Reading a nanobody interface with a HalOD1 domain, mutant by mutant

The target is a HalOD1 output domain-containing protein from an unclassified Haladaptatus, possibly just one domain of it: MDDTNTQTPPIDPPRTTRSPHTPMSELVIQAVADAEECDPLMIAPPLYDVIDPDALDAIYARASPRIEFDYADYHIEITPARRVTLQTQ

The starting binder is a 121-residue nanobody (VHH): QVQLVESGGGLVQAGGSLRLSCAASGFIESIVAAHWYRQAPGKEREWVAAISLDTPETHYADSVKGRFTISRDNAKNTVYLQMNSLKPEDTAVYYCNVLERRSRFYPDQYWGQGTQVTVSA

Predicted structure:
Amino acid sequence: MDDTNTQTPPIDPPRTTRSPHTPMSELVIQAVADAEECDPLMIAPPLYDVIDPDALDAIYARASPRIEFDYADYHIEITPARRVTLQTQ
Amino acid sequence: QVQLVESGGGLVQAGGSLRLSCAASGFIESIVAAHWYRQAPGKEREWVAAISLDTPETHYADSVKGRFTISRDNAKNTVYLQMNSLKPEDTAVYYCNVLERRSRFYPDQYWGQGTQVTVSA
Repeated sequence: MDDTNTQTPPIDPPRTTRSPHTPMSELVIQAVADAEECDPLMIAPPLYDVIDPDALDAIYARASPRIEFDYADYHIEITPARRVTLQTQ
Repeated sequence: QVQLVESGGGLVQAGGSLRLSCAASGFIESIVAAHWYRQAPGKEREWVAAISLDTPETHYADSVKGRFTISRDNAKNTVYLQMNSLKPEDTAVYYCNVLERRSRFYPDQYWGQGTQVTVSA
């Protein structure tokens, strides 16, 4: 396994190397907020109580797995296309 | 620092009413939302209601809809939970939780120490 250099995240070349993308945790919360028709701060429990949002974001920084979990009375699926789907339970 | 004091709990007969208060002190920044939670002995903490402090938005758990009303008095930095038609299953310690604006997804949270509500048959 070869992690041979300092390909650390860019220090801040924000205009040419950054992609305007929303963190996956934000997409999940926004999808639930849209389904509930409410402000994300009104959803309980907060996403942090169910799944670590930083860990979720980190997974999708370099990969696009399929992940499923339950949150706020929904079954959540994140597809490899980075789409969030909700099923009411 | 922010301190929250819940009050208004007590012993009440089924069918009765109580009004809980959550008074905030030390607030300098905007509090943007408040929630009530409850926890019965031996059970997990359960969400009850939420109120936005920026909009008229309120939300309730299905188990309390139509019986409980969350409200606020911004002049007193206080959030209320009016609980009507109380049932023995509403018996719990009720906790106030307020959210401070830092990020809509990772807000700073503050919790009170709780107030006991006991509903007798």

The site centres on the target's Pro40, Leu41 and Met42, a hydrophobic helical stretch with Cys38 and Asp39 in the loop before it and Ala44 in the loop after. The target's Glu26 and Ile29 lie on a nearby helix. At the start, the nanobody's CDR2 gathers around Met42, CDR1 and CDR3 share Leu41, and CDR3 also reaches Pro40 and that helix. Numbering is sequential along each chain, with no antibody scheme. All the structures and binding effects here come from prediction, and none is a lab measurement.

I51L+L99F is worth a look, because it is predicted to impair binding relative to the start. The binder's Ile51 in CDR2 only grazes the target's Met42, while Leu99 in CDR3 rests against the target's Leu41. The mutant has no reliable docked structure, so its contacts can't be read. A rigid phenyl ring may fit poorly where leucine sat, but either mutation could be responsible.

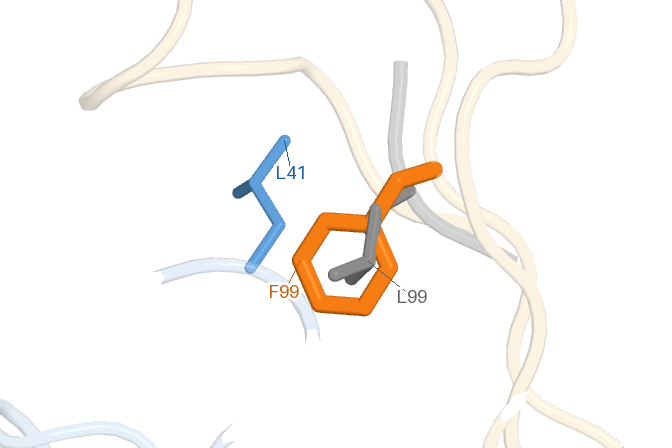
L99F near the target's Leu41 in superposed designs, with the old side chain gray, the new one orange and target residues blue. Only one of the repeated predictions is pictured each time, with dashes for its possible hydrogen bonds; the text goes by what most predictions agree on, which may be fewer bonds.

With H59Y applied, predicted binding is reduced. The binder's His59 in CDR2 lies against the target's Cys38 and Met42, and with tyrosine the complex no longer settles convincingly. Both side chains are aromatic, so my guess is that the larger ring and its hydroxyl need room that this pose lacks.

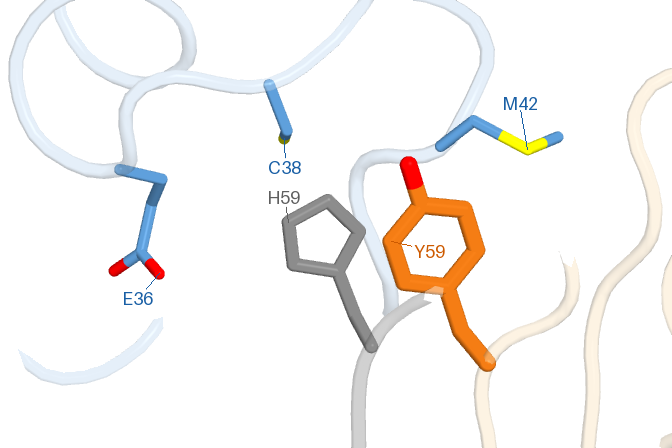
H59Y with the target's Glu36, Cys38 and Met42.

Modelled binding by the V32I mutant trails that of the best design so far, which is still the start. The binder's Val32 in CDR1 touches the target's Leu41. Isoleucine adds only one carbon, yet the placement becomes uncertain. That suggests a tight fit, either against the target or within the loop.

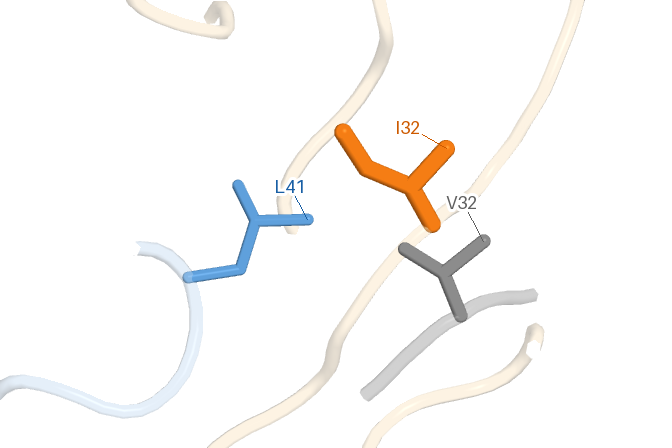
V32I beside the target's Leu41.

S103G+F105I merits a look, because it is expected to weaken binding. In CDR3, Ser103 hardly reaches the target's Leu41, but Phe105 lies against the target's Glu26 and Ile29. No dependable pose comes out. Isoleucine gives up the ring's broad face and glycine makes a loop more flexible, and either could unsettle CDR3.

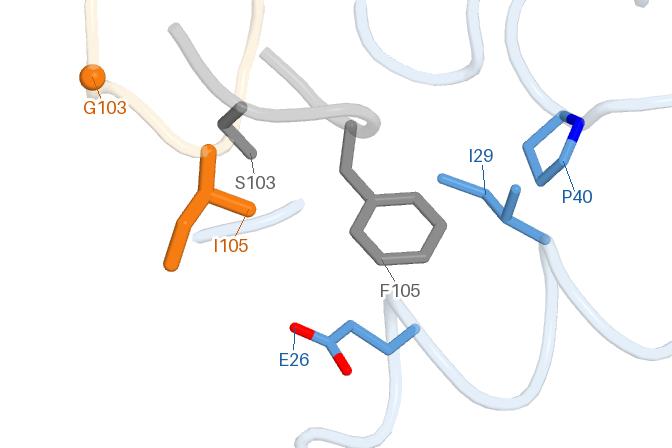
F105I and S103G in superposed designs, with the target's Glu26, Ile29 and Pro40.

With T58I+R104Y applied, computed binding is enhanced, and this becomes the best design so far. Position 58 in CDR2 goes from brushing the target's Met42 to having no consistent contact. Tyr104 in CDR3 sits on the target's Pro40 as the arginine did, and aromatic rings generally stack well on proline. Elsewhere, the binder's Arg101 gains a salt bridge to the target's Asp39 and contact with Leu41, and the binder's Phe105 picks up the target's Gln30. In exchange, the binder's Val32 leaves Leu41 and its Glu57 loses a hydrogen bond to the Asp39 backbone. A better-seated CDR3 is plausible, though this pair alone can't assign the credit.

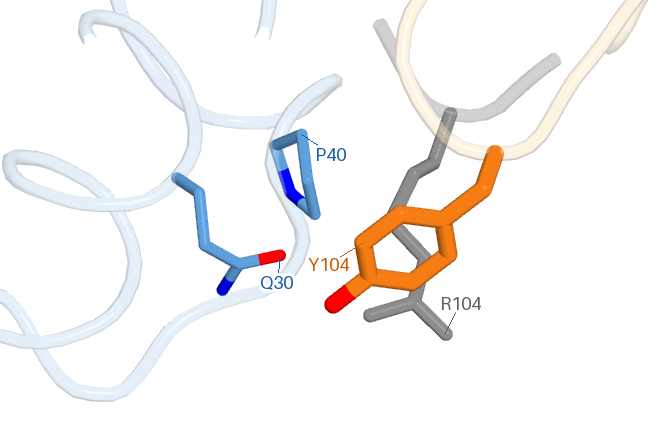
R104Y in superposed designs, with the target's Gln30 and Pro40.

Predicted binding by the E57R mutant falls far behind that of the best design so far. The binder's Glu57 in CDR2 lies against the target's Cys38 and Met42, and with arginine there is no trustworthy pose. A positive charge looks sensible near the target's Glu36, Glu37 and Asp39, but evidently matching charges isn't sufficient in this background. The contacts don't say why.

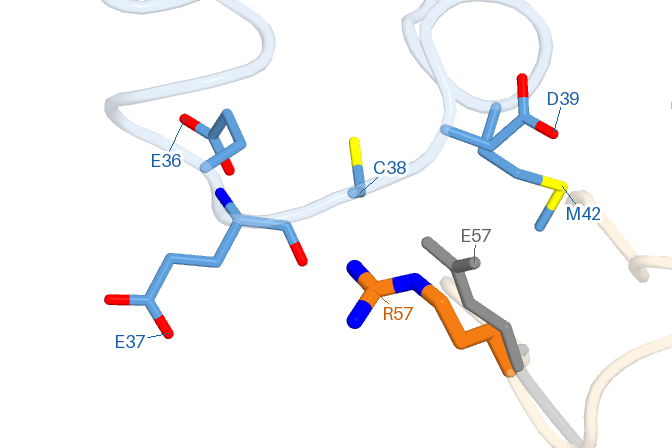
E57R in superposed designs, with the target's Glu36, Glu37, Cys38, Asp39 and Met42.

A50V+I51L deserves a look, because it is predicted to impair binding severely. The binder's Ala50 in CDR2 contacts the target's Met42, with Ile51 at the fringe of the same residue, and the mutant fails to dock clearly. Valine may crowd the methionine. However, I51L has now appeared in two losing pairs, so it can't be assumed harmless.

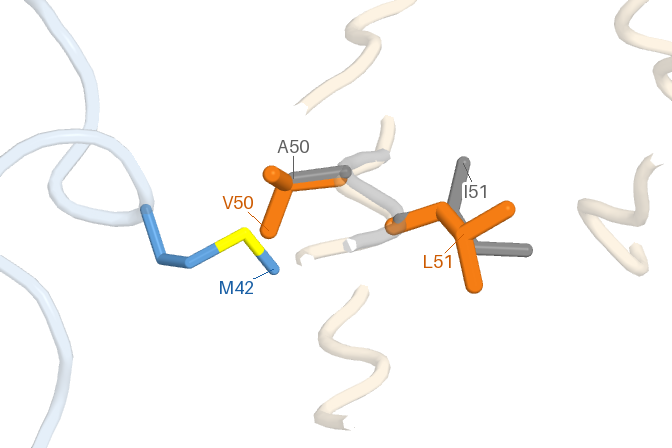
A50V and I51L in superposed designs, near the target's Met42.

With L99F+Y104R applied, binding is expected to drop. This puts a ring in place of the CDR3 leucine that touches the target's Leu41, and returns arginine to the position over the target's Pro40. The resulting pose is too uncertain to interpret. Phe99 is again part of a loss, but removing the tyrosine might account for it too.

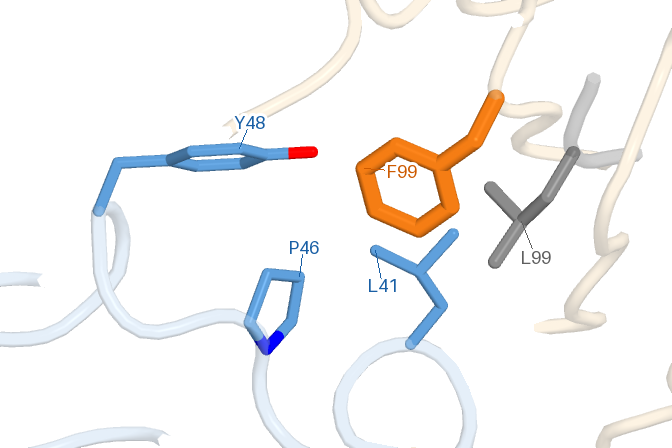
L99F with the target's Leu41, Pro46 and Tyr48.

The S52T+L99N mutant trails the best design so far by a wide margin in predicted binding. The binder's Ser52 in CDR2 touches the target's Met42, and Leu99 touches the target's Leu41. No clear complex emerges. Threonine adds a branch beside the methionine and asparagine puts a polar amide against a hydrocarbon side chain, so both are plausible culprits.

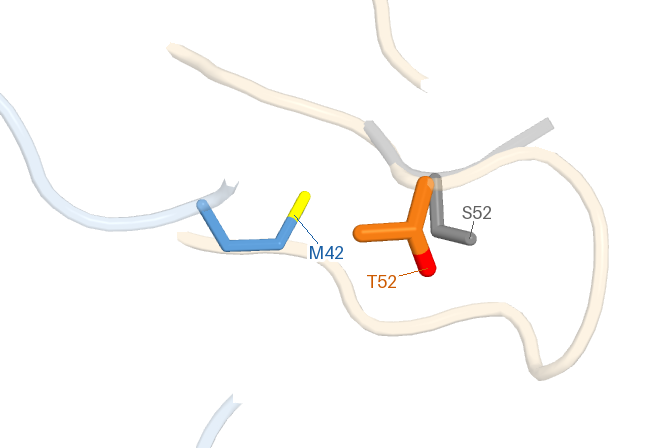
S52T in superposed designs, beside the target's Met42.

L99G+R101T is worth examining, because it is computed to impair binding heavily. Both CDR3 residues contact the target's Leu41, and Arg101 also pairs with the target's Asp39. Glycine has no side chain to offer, and threonine is short and uncharged. The mutant lacks a credible pose, as you might expect from stripping away both packing and a salt bridge.

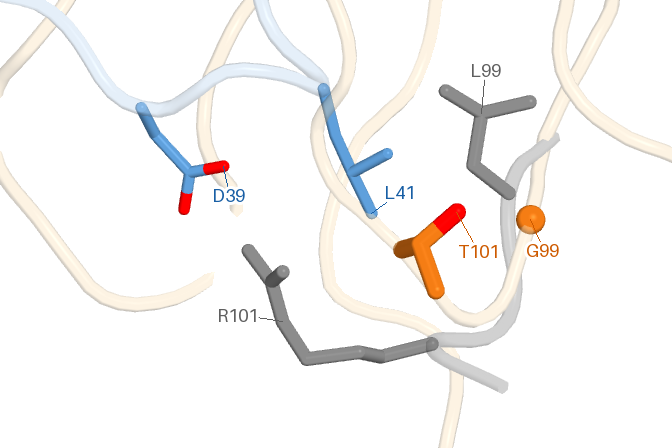
R101T and L99G in superposed designs, with the target's Asp39 and Leu41.

With E57R+P107A applied, predicted binding is enhanced, and both mutations join the best design so far. The pose shifts. Arg57 keeps the contact with the target's Cys38, and forms a salt bridge with the target's Glu36 and a hydrogen bond to its backbone. Ala107 in CDR3 touches the target's Leu41, as the proline did.

The binder's Val32 regains Leu41, and its His35 trades the Leu41 backbone hydrogen bond and Met42 contact for the target's Pro46. In the framework, Tyr37 gains a hydrogen bond to the target's Asp49, while Arg45 loses a salt bridge to it. E57R alone fared badly on this same background, so perhaps removing the rigid proline permits a pose that suits arginine. P107A isn't tested alone, so the share of each is unknown.

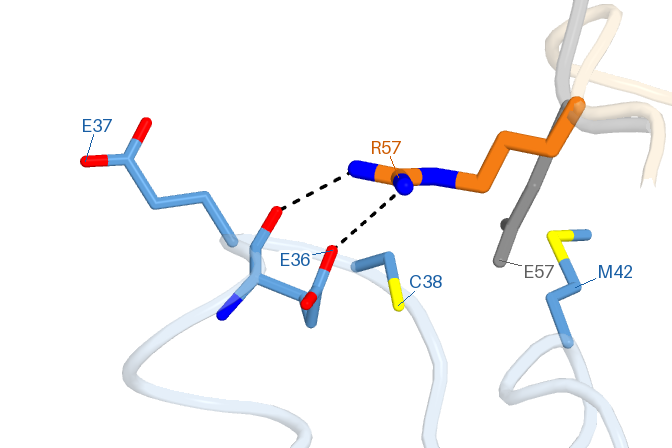
E57R in superposed designs, with the target's Glu36, Glu37, Cys38 and Met42.

Modelled binding by the L99S+F105M mutant lags far behind that of the best design so far. By now the binder's Leu99 only skims the target's Leu41, whereas Phe105 spans the target's Glu26, Ile29, Gln30 and Pro40. The mutant has no well-defined placement. Flexible methionine may be a poor substitute for that flat ring, though serine could also remove support that Leu99 gives to CDR3.

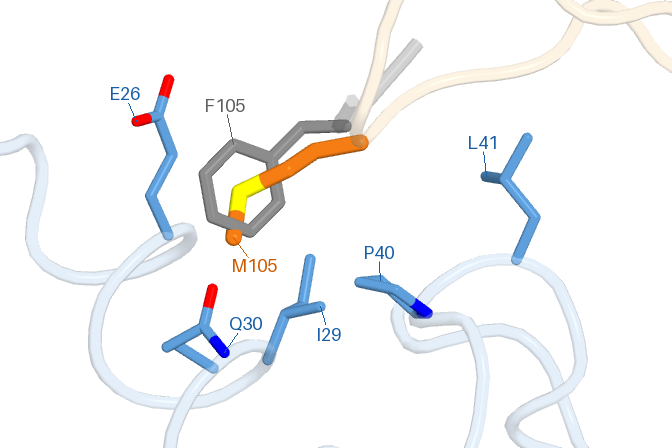
F105M with the target's Glu26, Ile29, Gln30, Pro40 and Leu41.

Y104R on its own is worth a look, because it is predicted to impair binding. The binder's Tyr104 hydrogen-bonds to the target's Gln30 and lies against both Gln30 and Pro40. Arginine keeps a hydrogen bond to Gln30 but loses the packing. This isolates position 104, and suggests that the ring's surface is what gives tyrosine its advantage.

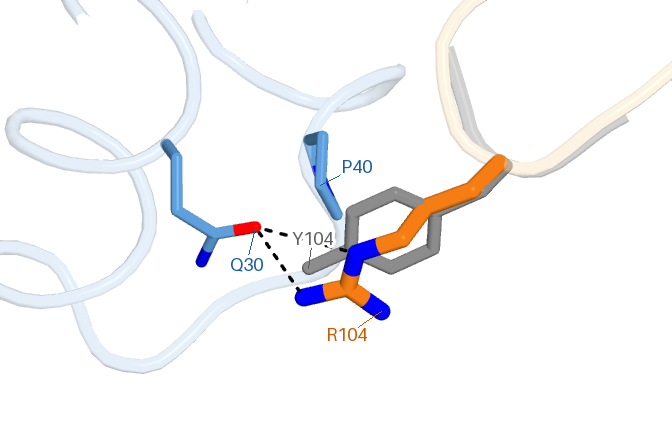
Y104R with the target's Gln30 and Pro40.

With E29F+Y104R applied, expected binding is reduced. The binder's position 29 in CDR1 makes no lasting target contact as either glutamate or phenylalanine. Arg104 again keeps only the hydrogen bond to the target's Gln30. The binder's Gln109 gains contact with the target's Tyr48, but apparently that doesn't make up for the lost ring.

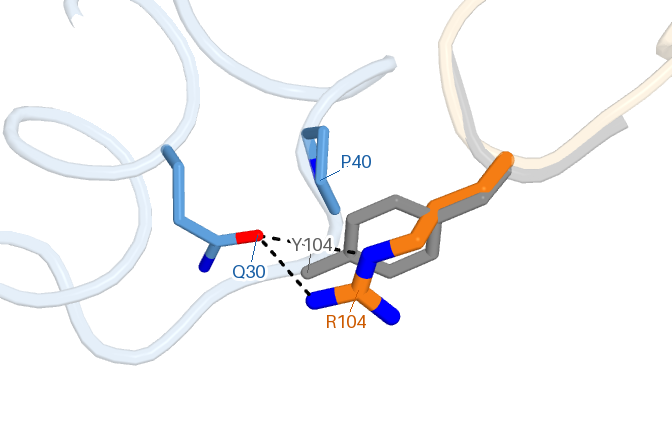
Y104R, from the E29F+Y104R mutant, with the target's Gln30 and Pro40.

Computed binding by the R57K+S103E mutant falls well short of that of the best design so far. Lys57 rests on the target's Met42, giving up arginine's salt bridge and backbone hydrogen bond with Glu36 and its contact with Cys38. Glu103, like the serine, scarcely meets the target's Leu41. Lysine keeps the charge but lacks the broad guanidinium group, which may be what matters. The extra negative charge facing an acidic target could also hurt.

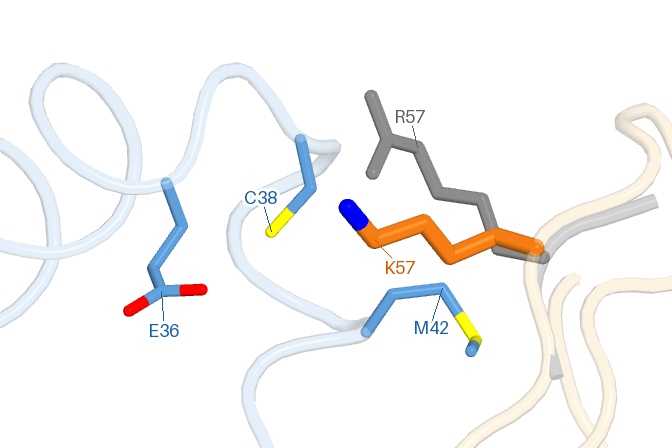
R57K in superposed designs, with the target's Glu36, Cys38 and Met42.

D54K+F105W merits attention, because it is predicted to weaken binding. The binder's Asp54 in CDR2 touches the target's Met42, and lysine there holds no stable contact. Trp105 covers the same target residues as phenylalanine: Glu26, Ile29, Gln30 and Pro40. The lost Met42 contact is the visible change, but a less comfortable fit for the larger ring can't be excluded.

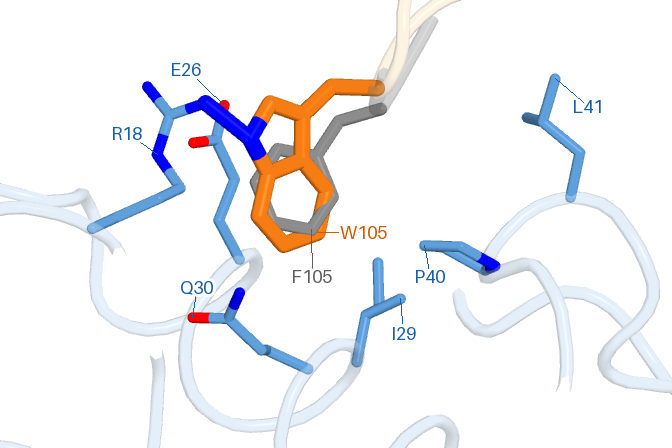
F105W with the target's Arg18, Glu26, Ile29, Gln30, Pro40 and Leu41.

With A33V applied, predicted binding is greatly enhanced, making this the best design so far. The binder's Ala33 in CDR1 only just reaches the target's Leu41, while valine nestles against both Leu41 and Met42. The binder's Gln109 also gains contact with the target's Tyr48. This single mutation earns the credit, probably because its added methyl groups fill a gap at the hydrophobic centre. Compare V32I next door, in the starting design, which enlarged a residue that was already in contact.

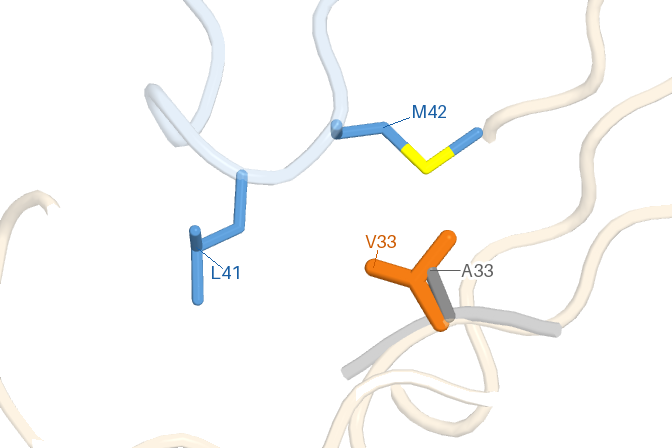
A33V with the target's Leu41 and Met42.

The R101K+Y104P mutant trails the best design so far badly in modelled binding. Lys101 still touches the target's Leu41 but loses the salt bridge to Asp39. Pro104 gives up tyrosine's hydrogen bond to the target's Gln30 and its packing on Gln30 and Pro40, and merely grazes Asp39, Pro40 and Leu41. The framework's Trp47 gains contact with the target's Pro46. Both CDR3 losses could contribute, and proline may distort the loop as well.

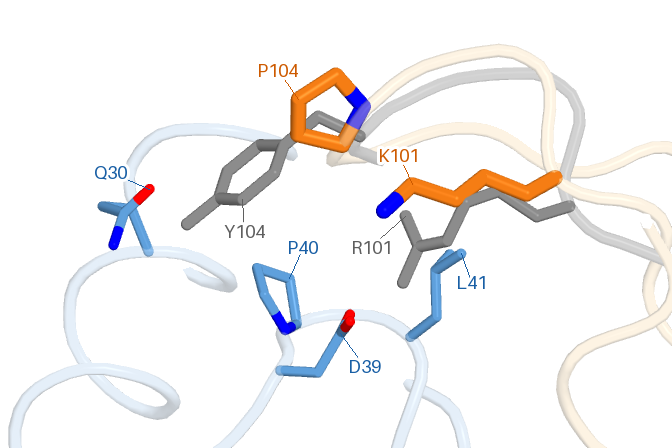
Y104P and R101K with the target's Gln30, Asp39, Pro40 and Leu41.

Y106F is worth a look, because it is expected to impair binding. In the current pose, the binder's Tyr106 in CDR3 lies against the target's Glu26 and hydrogen-bonds to it. Phenylalanine loses both interactions and only brushes the target's Leu41, although the binder's Trp47 again picks up the target's Pro46. The side chains differ only by a hydroxyl, so that group seems to hold the ring against the glutamate.

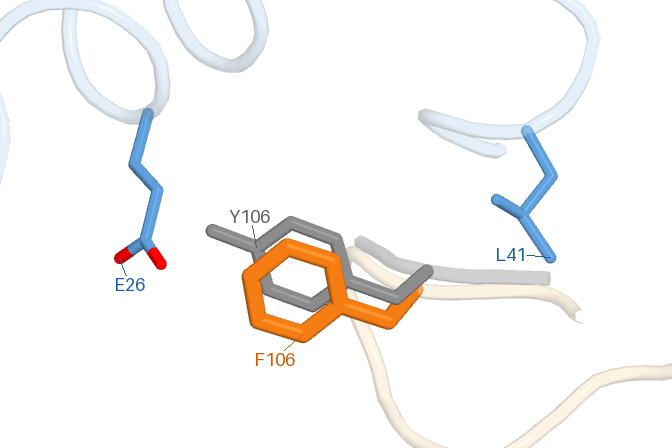
Y106F with the target's Glu26 and Leu41.

The best design overall carries A33V+E57R+T58I+R104Y+P107A. It has a confidently modelled interface and is predicted to bind far better than the start.

Its sequence is: QVQLVESGGGLVQAGGSLRLSCAASGFIESIVVAHWYRQAPGKEREWVAAISLDTPRIHYADSVKGRFTISRDNAKNTVYLQMNSLKPEDTAVYYCNVLERRSYFYADQYWGQGTQVTVSA

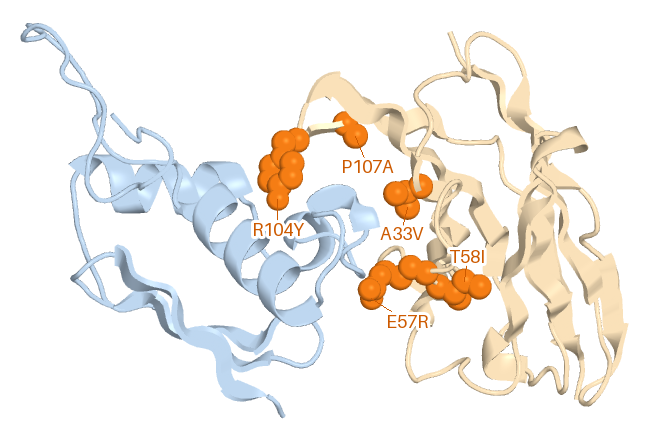
The whole final complex, with the target pale blue, the binder pale orange and side chains that differ from the start as orange spheres.

So what does this target want? At the centre, the predictions favor compact hydrophobic side chains against its Leu41 and Met42, with valine at binder position 33 the clearest case. The binder's Ala107 touches Leu41 and its Ser52 touches Met42. On the flank formed by the target's Glu26, Ile29, Gln30 and Pro40, they favor a run of CDR3 aromatics: tyrosine at 104 for its ring, phenylalanine at 105 for broad packing, and tyrosine at 106 for its hydroxyl.

At the acidic edge they favor arginines. The binder's Arg101 pairs with the target's Asp39, and Arg57, which succeeds only alongside Ala107, ends up hydrogen-bonded to the Glu36 backbone and lying against Cys38 and Met42. On the other side, the binder's His35, Trp47 and His59 cover the target's Ala44 to Pro46, Tyr37 hydrogen-bonds to its Asp49, and Gln109 meets its Tyr48.

The predictions argue against extra bulk at binder positions 32 and 59, at least in the starting pose, and against losing the ring at 104 or the hydroxyl at 106. On evidence from paired mutations only, they also discourage swapping either arginine for lysine, replacing Leu99 or Phe105, and altering the CDR2 residues around the target's Met42 at positions 50 to 52 and 54.